The target was a zinc finger CGNR domain-containing protein from Clostridium.

Target sequence: MDLICFDFINSKWYKEQDGIEPFTKQEWVNKFLITWNLATLPIAEQEDLNELINLRDLLVSIVEHIQERGSISREHIVELNNFMSKTPVYRKIQVYEKQLVLDYECSFYNWKHVINRILGSFAELICNHSIDNIKVCENSSCRFVFYDSSKNHSKRWCCDTCRNLIKVRNFRAKHKEKFK

Starting nanobody, numbered sequentially along the chain: EVQLVESGGGLVQAGDSLRLSCTASGRTLGIAAAAWFRQAPGKEREFVSVIRAIFGRTDYADSVRGRFSISADSAKNTVYLQMNSLKPEDTAVYYCAVLVRARDADLSRESVYDHWGQGTQVTVSS

In silico complex, binder last:
Amino acid sequence: MDLICFDFINSKWYKEQDGIEPFTKQEWVNKFLITWNLATLPIAEQEDLNELINLRDLLVSIVEHIQERGSISREHIVELNNFMSKTPVYRKIQVYEKQLVLDYECSFYNWKHVINRILGSFAELICNHSIDNIKVCENSSCRFVFYDSSKNHSKRWCCDTCRNLIKVRNFRAKHKEKFK
Amino acid sequence: EVQLVESGGGLVQAGDSLRLSCTASGRTLGIAAAAWFRQAPGKEREFVSVIRAIFGRTDYADSVRGRFSISADSAKNTVYLQMNSLKPEDTAVYYCAVLVRARDADLSRESVYDHWGQGTQVTVSS
């Protein structure tokens, strides 16, 4: 599954050579918004930027708690609901590929609408899918969050690049230890 | 309105390599993902590989994992499929597809994609 909330969370771990927060870079923001069918916005002013960063940190902490405990805490649910209460939405029936879907929309377009799309994506995930399938890539240089759709719940890396990199490192470490 | 042109198909021997290209033109702004699908004779069209615009993340069908590699050159609006260690069962028409406007979805499903190429034939003889 490819989710806007995962791209949002993973922006914490995405490092360009400069180490700068992606949401302060107009080019990156434009790419993120356009990719997710959102109109462009100017770079968020400090208040909205703080909300974006605080939300991302909350979602990261929830994913980490799921990884460690296999559950979502009551405190995390309260914090999610506090964020959602700041962005009122309207129910809307839409048609996608011959299917009727109940959607939730904001009345006007700004950074609060983007936050609502991210929250809606994450809420749908934790309410209607198995949280046991929400995983963090075991490559410590990556740490991307992904959904494990594998039959045995056994996927450990977000992609083949990370899987192959770790297998090469483990082979080299085992081979080196063997000759000590 | 996006047009897709595949190239690079052909007849090869088992064990050979082949590189497919797909060039997008028209309104290419906001392409969220580009994918390869294939259809063998008498079979349903199946997912092969996808590359996502955000973070350049890639994924593969199990049948091609480790043998095929997807990449993109955004400056040329082109996506590539490098196919190594080809087998007779890789024989199919290969289709390029793009998703222009993403929503939460499973990108391995063909119904997600907005625009499709005409396909290029790949034939692998034993």

Every statement about binding here rests on scoring the interfaces of predicted structures, so neither structures nor outcomes were measured.

The first round combined A53K in CDR2 with L107Y in CDR3. Binder A53 had hydrogen-bonded through its backbone to target K31, and L107 had rested against target D2. Predicted affinity was essentially unchanged, and the parent sequence was retained. The lysine only grazed target K31 and T35, while the tyrosine stayed against D2. New contacts with target C159 and D160 may have offset those lost at T35 and Y96.

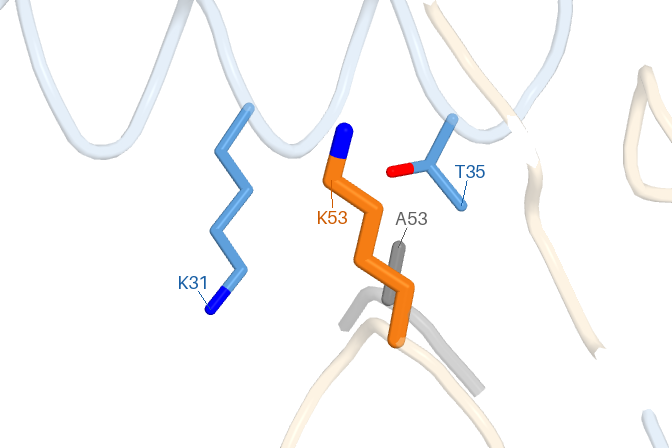
The A53K mutation beside target K31 and T35, with the old side chain in gray, the new one in orange and target residues in blue. Only one of the repeated predictions is pictured each time, with dashes for its possible hydrogen bonds; the discussion ignores those that don't recur across predictions.

Round two paired G30A in CDR1 with R57S in CDR2. Binder G30 had lightly brushed target I34, and R57 had lain against target F144. The predicted effect was strongly negative, and the variant was discarded. No reliable binding arrangement emerged. Serine may have been too short to reach F144, although losing the flexibility of glycine could also have mattered.

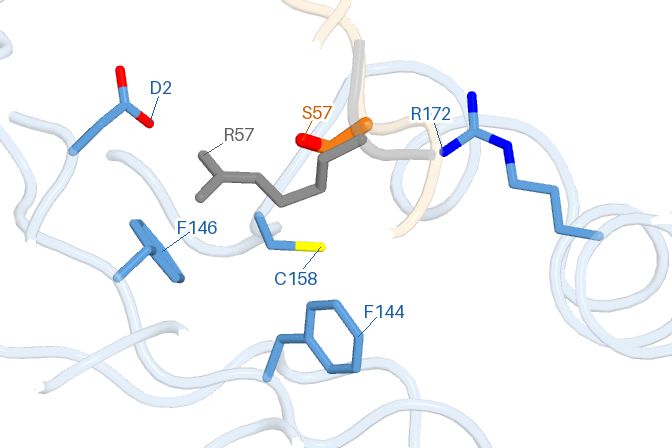
The R57S mutation with target D2, F144, F146, C158 and R172.

In round three, I54V in CDR2 accompanied S111R in CDR3. Binder I54 had nestled among target D7, K31, F32 and T35, while S111 had hydrogen-bonded to target E97. The variant scored far below the parent sequence and could not be placed on the target with confidence. Valine may have underfilled the site, or arginine may have been too bulky despite a charge complementary to E97.

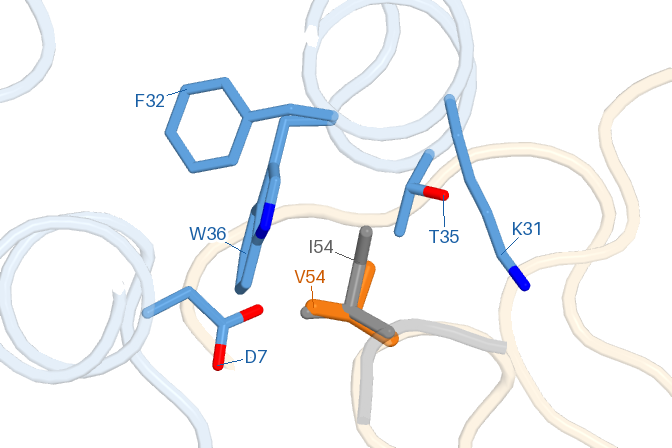
The I54V mutation among target D7, K31, F32, T35 and W36.

Round four changed adjacent CDR2 residues with I54L and F55G. Alongside the contacts of I54, binder F55 had touched target D7, N10, S11, Y14, W28 and F144. The pair was predicted to strengthen binding and became the parent sequence. Leucine remained against target D7 and K31, whereas glycine scarcely reached Y14. Further along the loop, binder R57 gained contact with target C159, and the backbone of binder T58 hydrogen-bonded to target D160 and T161. Removing the ring may have let CDR2 settle against this segment, but neither mutation was tested alone.

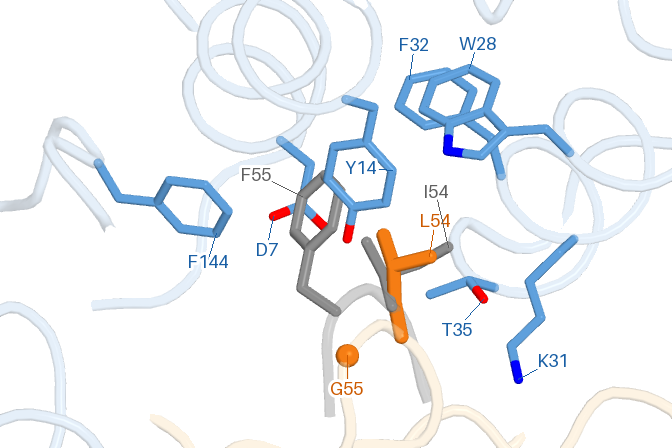
The I54L and F55G mutations with target D7, Y14, W28, K31, F32, T35 and F144.

Round five introduced L99P and R101V in CDR3. Binder L99 had made no stable target contact, while R101 had leaned on target N37. Predicted affinity was much lower, so neither was kept. The nanobody shifted, and neither new residue engaged the target consistently. Binder A53 lost its hydrogen bond to target K31, and binder A102 left target W36. Proline may have reshaped the base of the loop, and valine lacked the reach of arginine.

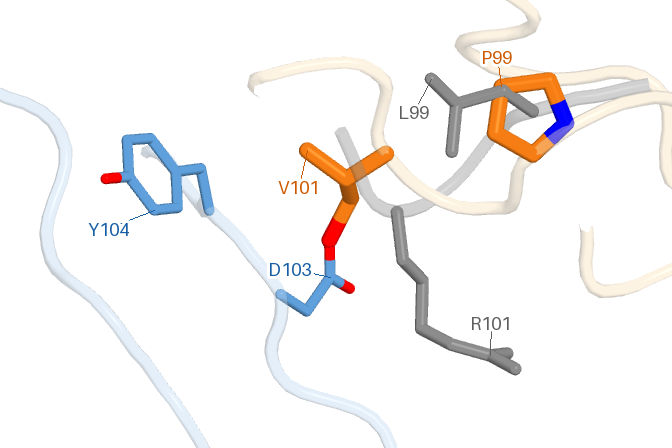
The R101V and L99P mutations with target D103 and Y104, the old binder laid onto the new pose.

In round six, L29F in CDR1 was combined with A105V in CDR3. Binder L29 had contacted target I34, and A105 had shared a backbone-to-backbone hydrogen bond with target D2. These mutations were expected to reduce affinity sharply and were set aside. The model offered no dependable complex. Both enlarged a side chain at the interface, so crowding was one possible cause.

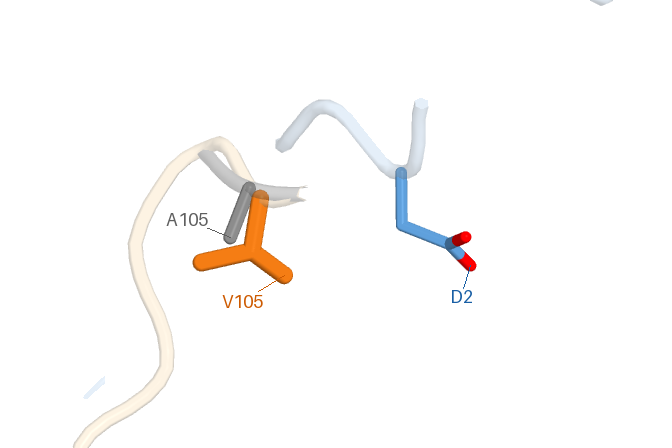
The A105V mutation beside target D2.

Round seven tested A53L with R101V, at the binder positions that had met target K31 and N37, respectively. The variant scored well below the parent sequence, and its placement was uncertain. Since the longer lysine had been accommodated at position 53 in round one, size alone seemed a poor explanation. Suspicion fell more on the recurring loss of R101, without proof.

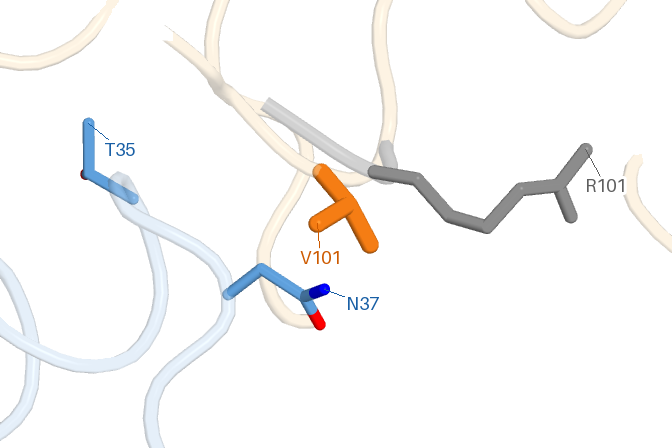
The R101V mutation near target T35 and N37.

Round eight brought R101V and A105V together, replacing the arginine beside target N37 and the alanine bonded to the backbone of target D2. The pair was predicted to weaken binding greatly and was dropped. No convincing complex formed in the model. Valine branches close to the backbone, and at either position it may have disturbed the shape of CDR3.

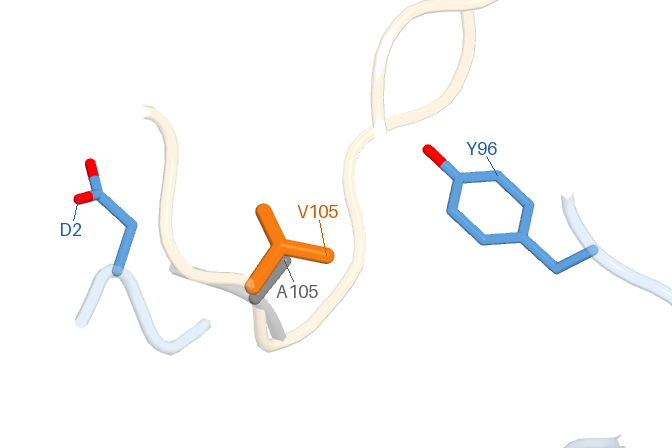
The A105V mutation with target D2 and Y96.

In round nine, L29F was paired with D104N in CDR3. Binder L29 had touched target I34, while D104 had lain against target L3 and hydrogen-bonded to target S121 and the backbone of I4. The predicted effect was large and negative, leaving the parent sequence in place. The binding geometry was unresolved. Asparagine resembles aspartate in size but accepts hydrogen bonds less strongly, which may have mattered here, although L29F could equally have been responsible.

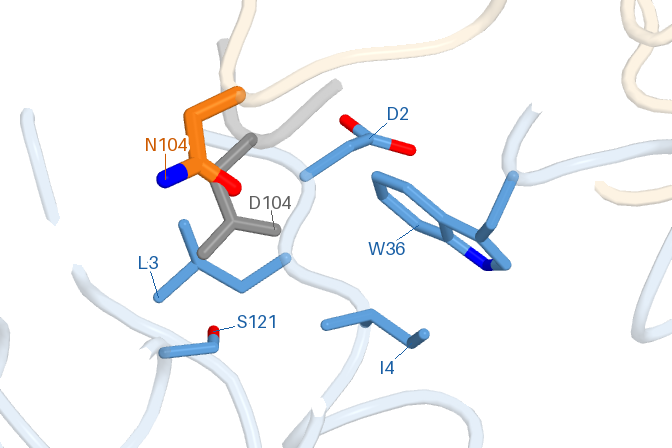
The D104N mutation with target D2, L3, I4, W36 and S121.

Round ten combined R57K with D104G. Binder R57 had by then been resting on target F144 and C159, and D104 had provided the hydrogen bonds to target I4 and S121. Predicted affinity was far lower, and the variant was rejected. No trustworthy pose was obtained. Glycine removed the hydrogen-bonding side chain altogether, while lysine preserved the charge of arginine but lacked its flat guanidinium group; either loss could have contributed.

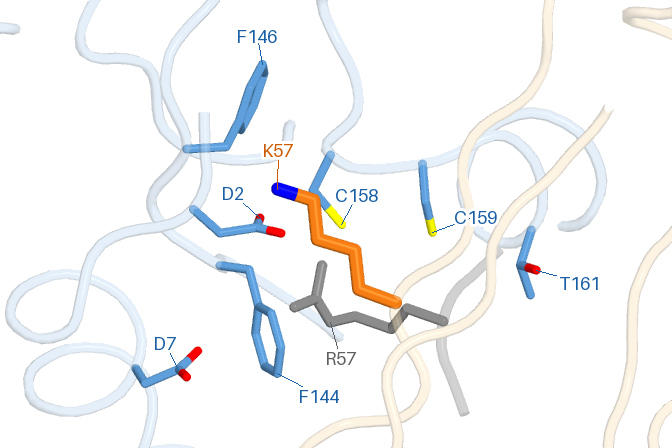
The R57K mutation with target D2, D7, F144, F146, C158, C159 and T161.

Round eleven introduced D59N in CDR2 and L107F in CDR3. Binder D59 had touched target C159 and hydrogen-bonded to the backbone of target D160, close to that residue's own negative charge. Binder L107 had contacted target D2. The mutations were expected to enhance affinity substantially, and the variant became the parent sequence.

Asparagine kept the C159 contact and removed the like-charge pairing, though the hydrogen bond was lost. Phenylalanine lay against target D2 and W36, with a backbone hydrogen bond to D2. Nearby, binder R101 reached target I34 and binder A102 bonded to the backbone of target T35, although binder D106 moved near the like charge of D2. Reduced repulsion and closer CDR3 packing were both plausible explanations. Tyrosine at position 107 had brought no net gain in a different pairing, so an aromatic ring alone was not evidently sufficient.

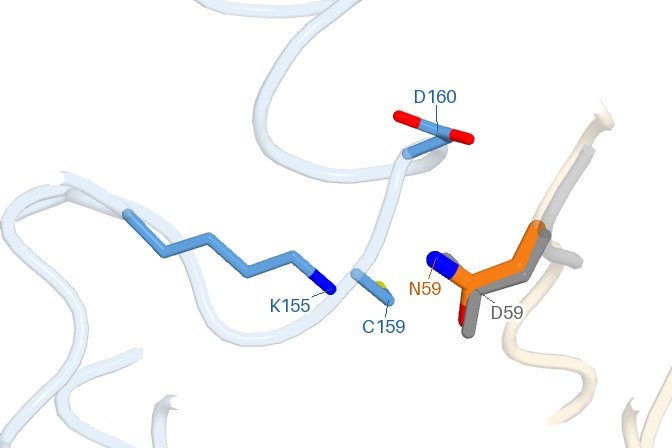
The D59N mutation beside target K155, C159 and D160.

Round twelve paired R101S with A105Y. Binder R101 had contacted target I34 and hydrogen-bonded to N37, while A105 had retained its backbone bond to target D2. The variant scored far below the parent sequence and was not carried forward. Serine still touched N37 but lost the hydrogen bond and the I34 contact, whereas tyrosine preserved the bond to D2. Binder R52 gained a salt bridge to target D7, but binder A53 lost its bond to target K31. As with valine earlier, a short residue at position 101 seemed unable to replace arginine, though A105Y may have shared the cost.

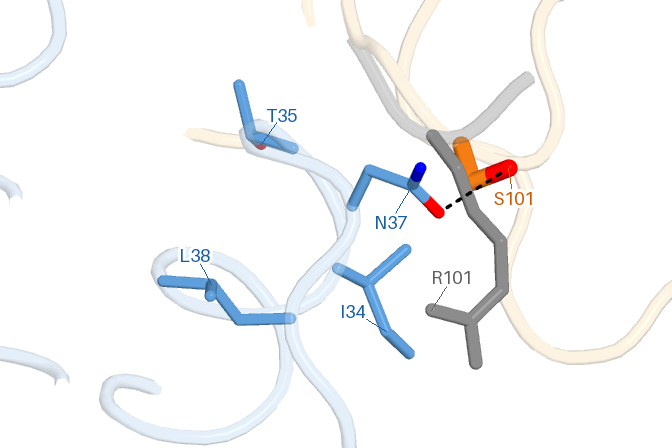
The R101S mutation with target I34, T35, N37 and L38.

In round thirteen, L54F accompanied D104P. Binder L54 had sat among target D7, K31, F32 and T35, and D104 had bonded to target I4 and S121. This combination was predicted to weaken binding markedly and was discarded. Phenylalanine touched target D7, W28 and F32 but left K31 and T35. Proline kept only the contact with target L3, and binder R103 lost a salt bridge to target D103. Losing the aspartate's hydrogen bonds may have loosened CDR3, consistent with the other replacements at that position.

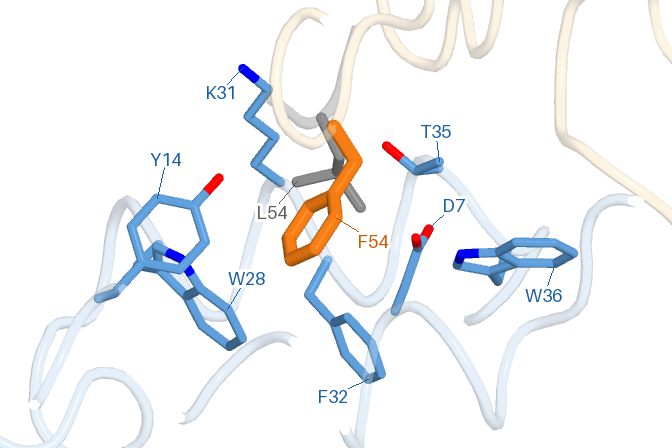
The L54F mutation among target D7, Y14, W28, K31, F32, T35 and W36.

Round fourteen tested N59I with R103F. Binder N59 had touched target C159, while binder R103 had lain against target Y96 and formed the salt bridge to target D103. The predicted effect was strongly negative, so both were abandoned. The nanobody had no well-defined position. Each mutation made a polar residue hydrophobic, and the loss of the salt bridge was one plausible cause.

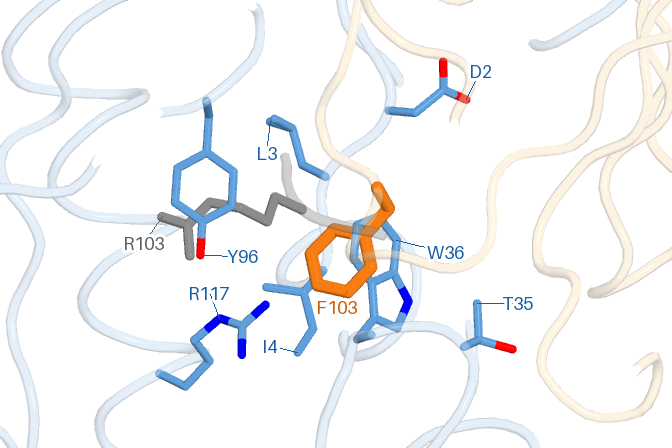
The R103F mutation with target D2, L3, I4, T35, W36, Y96 and R117, the variant laid onto the earlier design's pose.

Round fifteen combined R103Y and D104A, replacing the binder arginine that met target Y96 and D103 and the aspartate bonded to target I4 and S121. Predicted affinity was much lower, and no credible complex emerged. Tyrosine could not form the salt bridge, nor alanine the side-chain hydrogen bonds, so CDR3 probably lost important polar anchors.

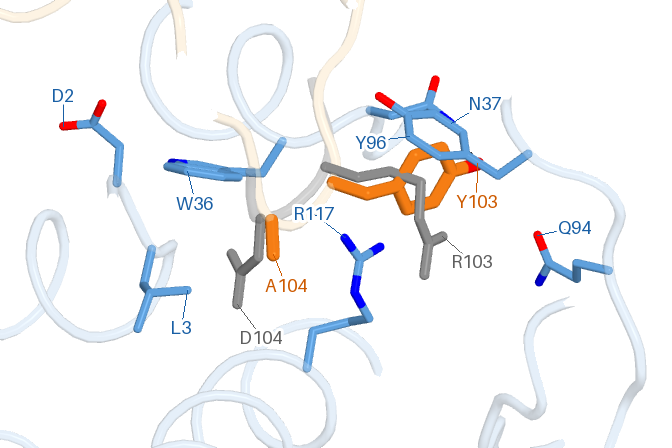
The R103Y and D104A mutations with target D2, L3, W36, N37, Q94, Y96 and R117.

The best design was that of round eleven, carrying I54L, F55G, D59N and L107F. Its interface was confidently modelled, and its predicted affinity was far higher than that of the starting nanobody.

Final sequence: EVQLVESGGGLVQAGDSLRLSCTASGRTLGIAAAAWFRQAPGKEREFVSVIRALGGRTNYADSVRGRFSISADSAKNTVYLQMNSLKPEDTAVYYCAVLVRARDADFSRESVYDHWGQGTQVTVSS

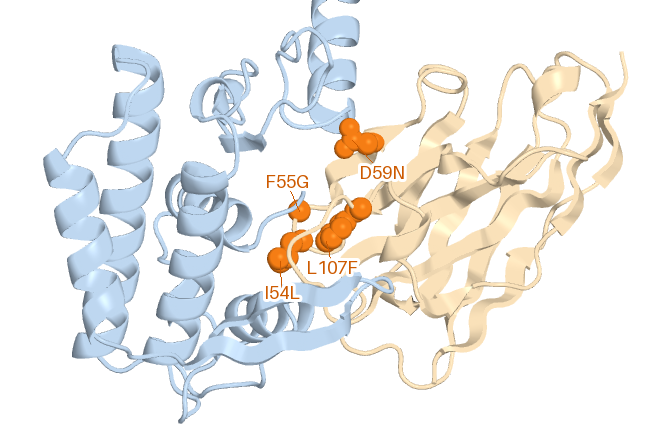
The whole final complex, with the target in pale blue, the binder in pale orange and side chains that differ from the start as orange spheres.

Overall, the predictions favored a binder that engaged the target through both CDR2 and CDR3, although paired mutations left individual contributions uncertain. In CDR2, they favored leucine at position 54 against target K31, F32 and T35, together with glycine at 55. Arginine at 57 met target D7, F144 and C159, and a neutral, polar residue at 59 suited the surroundings of target D160, which binder T58, Y60 and R65 also engaged.

In CDR3, the favored residues were arginine at 101 for target I34 and N37, arginine at 103 for target Y96 and D103, and aspartate at 104 for target I4 and S121. Alanine at 105 and phenylalanine at 107 completed the contact with target D2, the ring also reaching W36. The predictions argued against replacing binder R57, R101, R103 or D104, even conservatively, and against an acidic side chain at position 59. More tentatively, they disfavored enlarging binder L29 or A105 and placing valine or phenylalanine at position 54.